# Designing a minibinder against a fungal cytochrome b5 heme-binding domain-containing protein

The target is a cytochrome b5 heme-binding domain-containing protein from Agaricomycotina, and the sequence used may be a single domain of it.

Target sequence: MPTLSLSTPVNTALLLYLLYTVQRILFPRGSPPPADDAPTEFKKGYSWMPRSHPPVLVFTKYTPKTLEKYDGKTPEGGGRILLAIQGTVFDVTAGRNFYGPDGMYGNFAGRDASRGMAKQSFDVEMLTPLDQPLDKLTDLTQEEIENMKGWHDHFSNKYIICGRLVENDAI

The site has two neighboring parts. One is a leucine-rich helix near the N-terminus, running roughly from Asn11 to Leu26, with its flanking loops. The other is a largely aromatic patch that includes Phe98, Tyr99, Tyr105, Phe122, Trp151, His154 and Tyr159. The binder is a 75-residue miniprotein with four helices.

Starting binder sequence: QFSAKFMFEIMSNPEKRKKYEEIIEFMVEKLKEKDLSKEEVQEIREKLKALYGKEISKEEMWPLKQAIKEAIKQQ

Modelled complex:
């Protein structure tokens, strides 16, 4: 087998680990597409539309407690995966390979991801306990705010907006 | 379905191995000190696109950076 090489032997094992990891990230085993009637090619611009659209306008208020079930594994969530950034709730079910139970960002499923996006961490410490007030994010640096805004913009262009995140006692 | 196609292509091609190593060494060097700039991220995305033949999304870049950061810690 050809050998990766760096200036030190320790880095060879690291390079092989990273090569495997990059392969998994870029070409995940994943959820296969739906059956034979699916397009053979997924594009950003559709030539075909689903039979129904989720309401793309903001129509539903979610609390941390009502959002939690949309984690892609809880039956009451119906297989949907939702998460919030800067108070906007996105349906990220199409990104199940990232946000589903087996995805690298799975901690964010059904949760407020704002702090994790700002600090670029998916540690559980980024998540506010469900029975606590929403993270006010008042400690973020300007750089962290820009990170979070960049993710919000990315999600707004890629996923469906389906609501707003509000405090548990607001509904 | 899993495919090791690109791992095999990189491992079996010395030129691609060198490009892969250069990308990783660049990321390691920068992430030891601080996060990547926007310009550095774009450069890495272009090099990975050339190497793997696919557009690299923001959602793919983040776990790649985390894997490098974790690898730096294990040094």
């Amino acid at each position: 087998m050809p050998t990766l090489s760096l200036s030190t032997p320790v880095n060879t094992a690291l390079l092989l680990y990273l090569l495997y990891t990059v392969q998994r990230i870029l070409f995940p085993r994943g959820s296969p597409p739906p059956a034979d009637d699916a397009p053979t090619e997924f594009k950003k611009g559709y030539s075909w539309m689903p039979r129904s659209h989720p309401p793309v306008l903001v129509f539903t208020k979610y609390t941390p407690k009502t959002l939690e079930k949309y984690d892609g594994k809880t039956p009451e969530g119906g297989g949907r995966i939702l998460l919030a950034i800067q108070g906007t709730v996105f349906d990220v079910t199409a990104g199940r390979n990232f946000y589903g139970p087996d995805g690298m960002y799975g901690n964010f499923a059904g949760r407020d991801a704002s702090r994790g996006m700002a600090k670029q961490s998916f540690d559980v410490e980024m998540l506010t306990p469900l029975d606590q007030p929403l993270d006010k994010l008042t400690d973020l640096t300007q750089e962290e705010i820009e990170n979070m805004k960049g993710w919000h913009d990315h999600f707004s262009n890629k996923y469906i907006i389906c609501g707003r995140l509000v405090e548990n006692d607001a509904i | 379905q899993f495919s090791a196609k690109f791992m095999f292509e990189i491992m079996s091609n010395p030129e691609k191995r060198k490009k892969y190593e250069e990308i990783i060494e660049f990321m390691v060097e920068k992430l030891k000190e601080k996060d990547l700039s926007k310009e550095e991220v774009q450069e890495i995305r272009e090099k990975l696109k050339a190497l793997y033949g696919k557009e690299i999304s923001k959602e793919e870049m983040w776990p790649l950076k985390q894997a490098i950061k974790e690898a730096i810690k294990q040094q």

All structures and binding effects described here come from computation, not from laboratory measurement. Each variant is compared with the incumbent, the best design up to that point, and the edited residue always belongs to the binder.

## Glu60Gln

Glu60Gln is flagged as a possible loss of affinity. In the starting design, Glu60 on the fourth helix lies against the target's Ile25, Leu26 and Phe98, where the two parts of the site meet. Glutamine keeps the shape and removes the charge, but the variant has no reliably modelled pose, so its contacts cannot be compared. The starting design remains the incumbent.

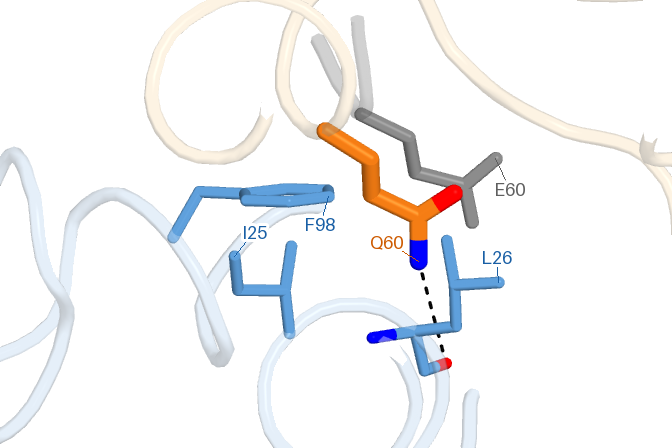
Glu60Gln beside the target's Ile25, Leu26 and Phe98, with the old side chain in gray, the new one in orange and target residues in blue. Here and below, any dashes link polar atoms that lie close in one sampled model; the text follows the consensus of the predictions, so the two can differ.

## Ala4Glu

Applied to the incumbent, Ala4Glu is predicted to be about neutral for binding. Ala4, in the binder's N-terminal loop, only grazes the target's Gln23, and glutamate does the same. Elsewhere, binder Trp62 loses contact with target Phe108. The added charge finds no partner, and the edit is not kept.

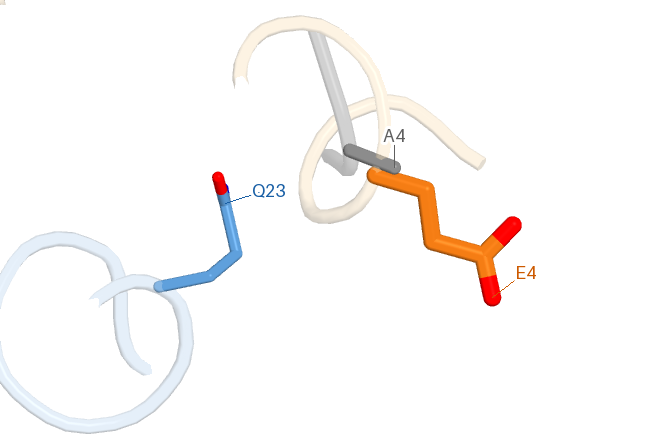
Ala4Glu near the target's Gln23.

## Gln75Leu

Computed against the target, Gln75Leu places above the incumbent. The binder's last residue goes from brushing the target's Val10 to resting on Leu14. A nonpolar side chain suits this leucine-rich helix, and the new packing probably outweighs the loss of a backbone hydrogen bond between binder Met7 and target Gln23. This variant becomes the incumbent.

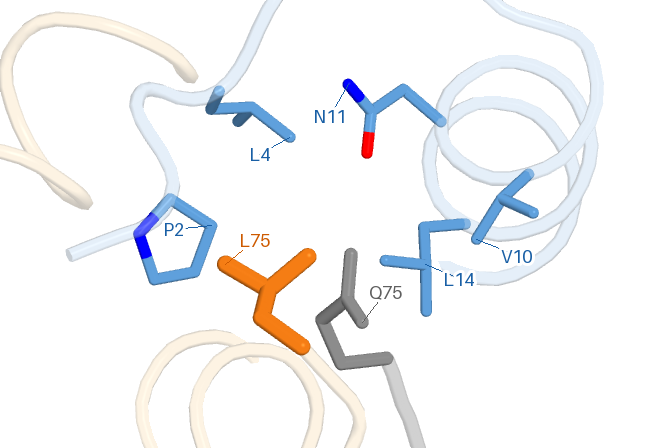
Gln75Leu with the target's Pro2, Leu4, Val10, Asn11 and Leu14.

## Ala4Glu with Leu75 in place

On the new incumbent, Ala4Glu is expected to weaken binding. Neither alanine nor glutamate holds a steady contact with the target here. Binder Ala71 gains packing on target Leu14, while binder Phe2 loses target Arg29. These changes do not clearly explain why a previously neutral edit now costs something. Ala4 stays.

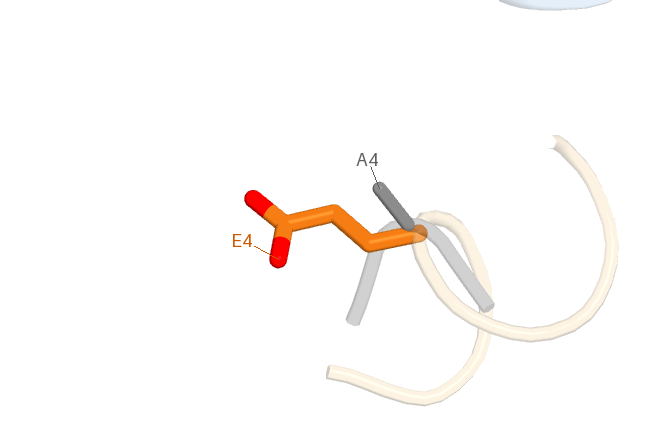
Ala4Glu, with no target residue close enough to draw.

## Tyr52Phe

For the Tyr52Phe variant, the predicted strength of binding holds roughly steady. Tyr52, on the third helix, covers the target's Val22, Leu26 and Phe27. Phenylalanine keeps the first two and lets go of Phe27. The binder's Phe2 and Met7 also lose packing on the target's Arg29 and Gln23, respectively. The ring, more than the hydroxyl, seems to be what this nonpolar surface uses. With no gain, Tyr52 is retained.

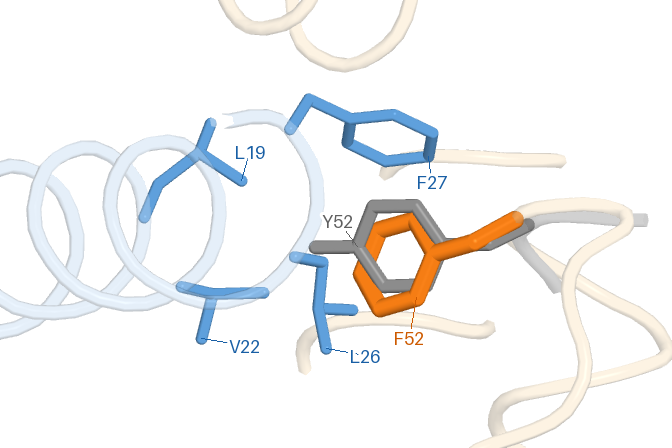
Tyr52Phe with the target's Leu19, Val22, Leu26 and Phe27.

## Trp62Leu

In the modelled complex, the Trp62Leu variant binds more favorably than the incumbent. Trp62, on the fourth helix, touches the target's Tyr105, Phe108, Met117, Gln120, Ser121 and Trp151, and hydrogen-bonds to the Gln120 backbone. Leucine gives up that bond and the contacts with Phe108, Met117 and Ser121, keeps the other packing and adds Phe122. The backbone hydrogen bond between binder Met7 and target Gln23 also returns.

A smaller side chain may settle more easily among the aromatic rings, a reminder that touching more residues need not mean fitting better. Leu62 joins Leu75 in the incumbent.

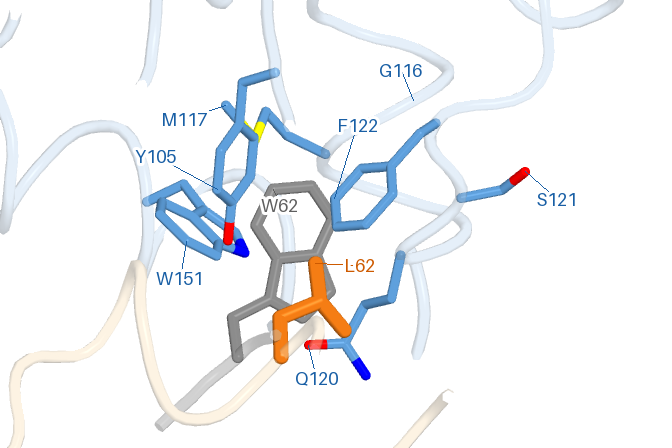
Trp62Leu among the target's Tyr105, Met117, Gln120, Ser121, Phe122 and Trp151.

## Glu59Pro

Glu59Pro is flagged as a possible large loss of affinity. Glu59, on the fourth helix, packs among the target's Phe98, Tyr99, Tyr105, Trp151 and His154. It hydrogen-bonds to Tyr99, His154 and Tyr159, makes a backbone hydrogen bond with Tyr105 and forms a salt bridge with Lys158.

Proline can supply none of the side-chain bonds and also restricts the backbone. The variant has no dependable pose, which suggests that Glu59 anchors the complex, although the two effects cannot be separated. The edit is dropped.

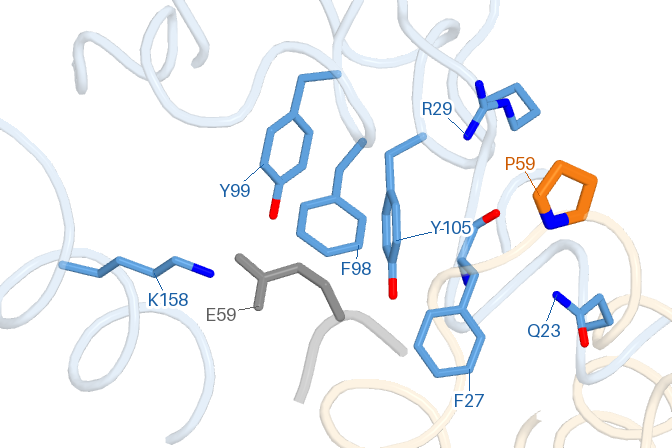
Glu59Pro, with the variant laid onto the incumbent's pose, and target residues including Phe98, Tyr99, Tyr105 and Lys158.

## Ile68Val

Applied to the incumbent, Ile68Val comes out roughly binding-neutral in the prediction. Ile68, farther along the fourth helix, sits on the target's Leu18, which the shorter valine hardly reaches. Binder Ile24 picks up contact with Leu18 and may compensate. The incumbent keeps Ile68.

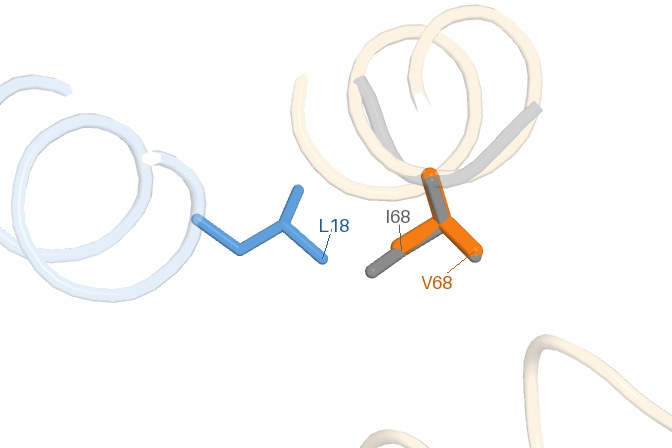
Ile68Val beside the target's Leu18.

## Pro63Phe

The calculation places Pro63Phe far below the incumbent. Pro63, on the fourth helix, nestles against the target's Ile25, Met104, Tyr105 and Phe122. Phenylalanine keeps Ile25 and Met104, reaches Thr21 and makes a backbone hydrogen bond with Tyr105, but no longer packs on Tyr105 or Phe122.

The whole pose shifts. The binder's Ser3, Phe6 and Met7 lose contacts with the target's Gln23, Phe27 and Tyr20, respectively, while the binder's Phe2, Ala4 and Ile24 find new ones. The ring is probably too bulky for a space that proline fits, and Pro63 stays.

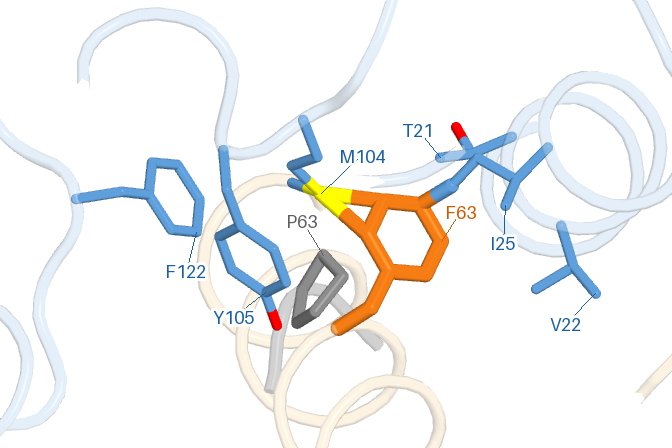
Pro63Phe with the target's Thr21, Val22, Ile25, Met104, Tyr105 and Phe122.

## Leu62Ile

Leu62Ile is expected to weaken binding. Isoleucine preserves leucine's contacts with the target's Gln120, Phe122 and Trp151 but misses Tyr105. The two residues are the same size, so shape is the likely cause: isoleucine branches closer to the backbone and is also less suited to a helix. Leu62 is retained.

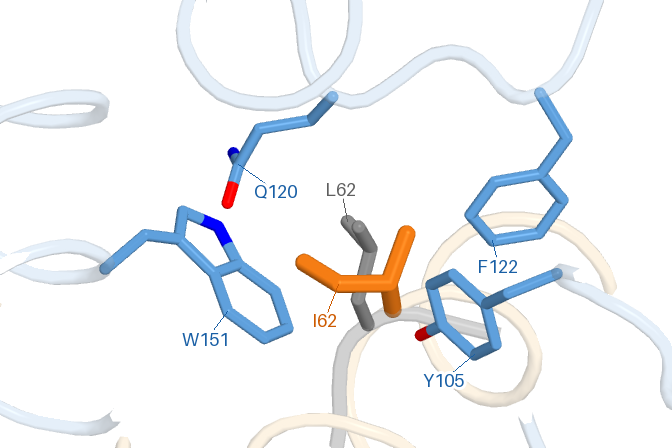
Leu62Ile among the target's Tyr105, Gln120, Phe122 and Trp151.

## Glu60Gln with Leu62 and Leu75 in place

For Glu60Gln on this incumbent, the computed strength of binding falls. This time there is a pose to inspect. Glutamine retains glutamate's packing on the target's Ile25, Leu26 and Phe98, and adds a hydrogen bond to the Leu26 backbone. Binder Tyr20, however, loses its hydrogen bond to the backbone of target Leu15. The local contacts do not account for the decline, and the edit is not kept.

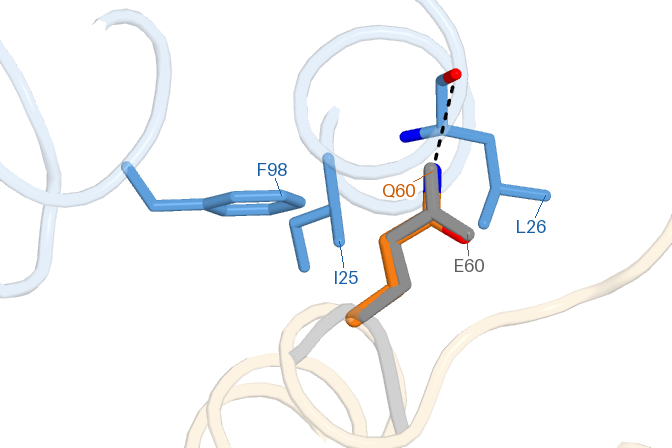
Glu60Gln against the target's Ile25, Leu26 and Phe98.

## Glu60Val

In the model, the Glu60Val variant binds less favorably than the incumbent. Valine also packs on the target's Ile25, Leu26 and Phe98. Elsewhere, binder Tyr20 moves its hydrogen bond from the backbone of target Leu15 to that of Leu18, and binder Leu62 loses target Trp151. Binder Phe2 gains target Phe27, and binder Asp35 no longer sits near the like-charged target Glu143.

Both replacements at position 60 remove the negative charge, so that charge may matter despite the nonpolar neighbors, though no salt bridge is seen. Glu60 stays.

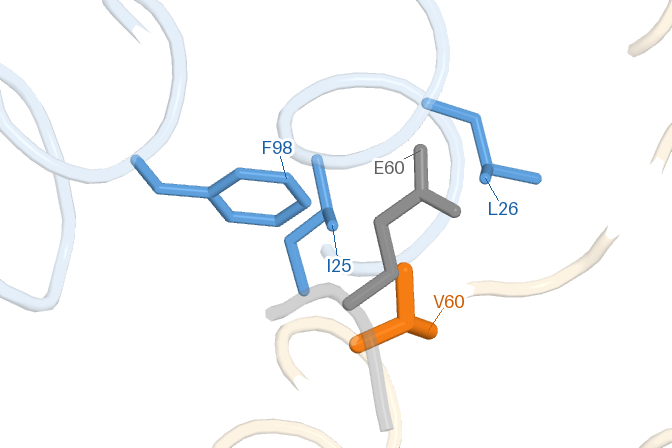
Glu60Val against the target's Ile25, Leu26 and Phe98.

## Gln1Trp

Gln1Trp is flagged as a possible loss of affinity. The binder's first residue only skims the target's Arg29, and tryptophan makes no lasting contact at all. A large nonpolar group with nothing to rest on offers little, but the contacts give no firm reason for the loss. The edit is discarded.

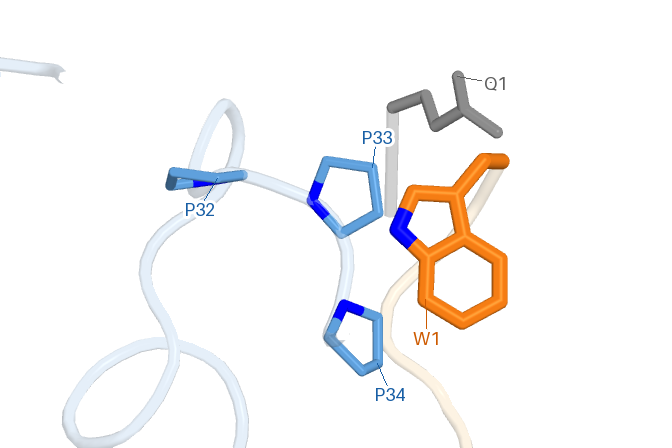
Gln1Trp, with the old binder laid onto the new pose, near the target's Pro32, Pro33 and Pro34.

## Glu21Val

Applied to the incumbent, Glu21Val is predicted to favor binding. Glu21, on the second helix, lies against the target's Leu4 and Leu15, whereas valine only just reaches Leu15. Since contact decreases, added packing cannot be the explanation. The benefit may come from removing a charge beside nonpolar residues, where it is costly to shield from water. Val21 is carried forward with Leu62 and Leu75.

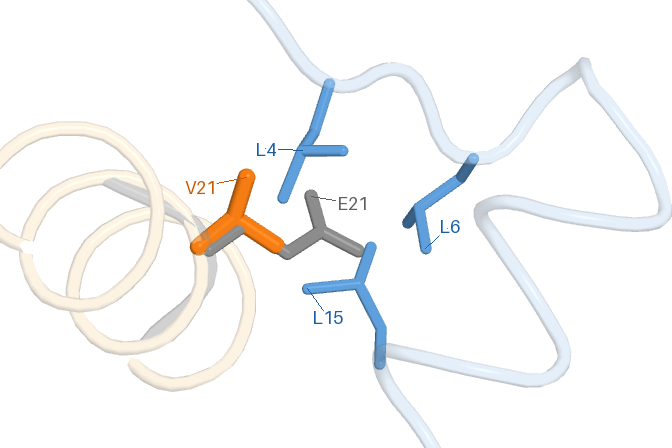
Glu21Val with the target's Leu4, Leu6 and Leu15.

## Glu59Pro with Val21, Leu62 and Leu75 in place

Computed on this background, Glu59Pro ranks far below the incumbent. Glu59 still holds its hydrogen bonds in the aromatic patch and its salt bridge with the target's Lys158, and the proline variant again has no trustworthy pose. Val21 evidently does not make up for removing this apparent anchor, so Glu59 remains.

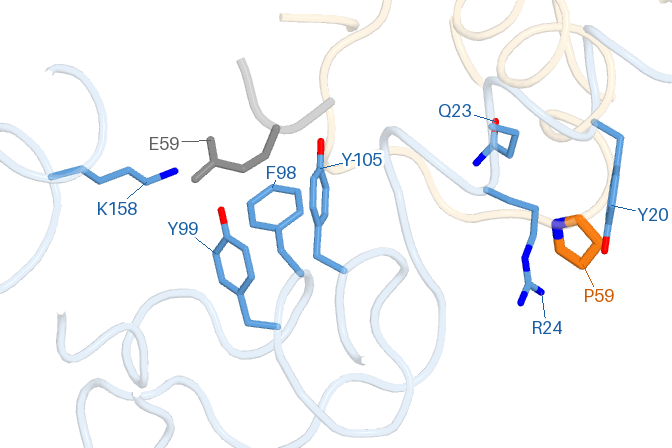
Glu59Pro, with the variant laid onto the incumbent's pose, and target residues including Tyr20, Phe98, Tyr99, Tyr105 and Lys158.

## Met7Ala

Met7Ala is expected to weaken binding. Met7, on the first helix, stretches across the target's Leu19, Tyr20 and Gln23. Alanine keeps the Leu19 contact and the backbone hydrogen bond with Gln23, but no longer packs on Tyr20 or Gln23. Methionine's reach appears to be what counts, and Met7 is retained.

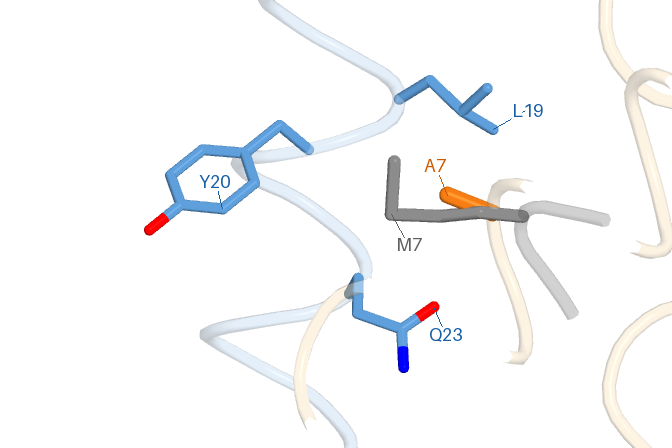
Met7Ala with the target's Leu19, Tyr20 and Gln23.

## The best design

The best design carries Glu21Val + Trp62Leu + Gln75Leu. Its predicted binding is far better than that of the starting design, and its interface is modelled with confidence.

Final binder sequence: QFSAKFMFEIMSNPEKRKKYVEIIEFMVEKLKEKDLSKEEVQEIREKLKALYGKEISKEEMLPLKQAIKEAIKQL

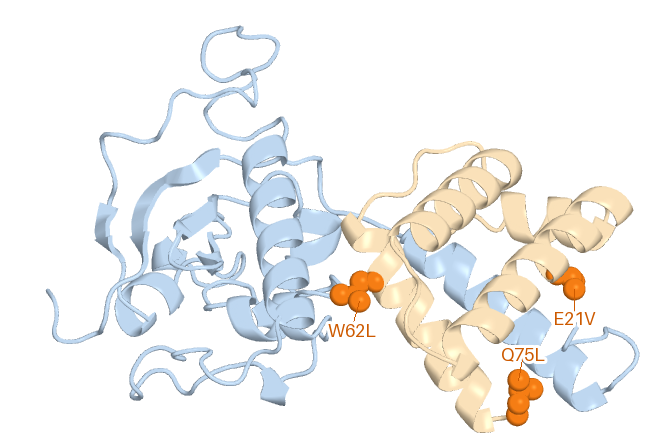
The whole final complex, with the target in pale blue, the binder in pale orange and the side chains that differ from the start as orange spheres.

## What this target wants from a binder

At the aromatic patch, the predictions favor a close fit from the binder's fourth helix. Glu59 supplies a carboxylate to the target's Tyr99, His154, Lys158 and Tyr159. Position 60 prefers glutamate to glutamine or valine, position 62 prefers leucine to tryptophan or isoleucine, and position 63 prefers compact proline to phenylalanine.

Along the target's leucine-rich helix, they favor nonpolar side chains: a long one at binder position 7, valine over glutamate at 21, and leucine at 75 to cover target Leu14. Binder position 52 accepts tyrosine or phenylalanine, and 68 accepts isoleucine or valine. The binder's Phe6, Ile10, Met11, Tyr20 and Ile24 also line this face, though they are untested.

The predictions weigh most heavily against proline at 59 and a bulky ring at 63. They also discourage tryptophan at position 1 and give no reason to put glutamate at position 4, two places where the binder has little contact with the target.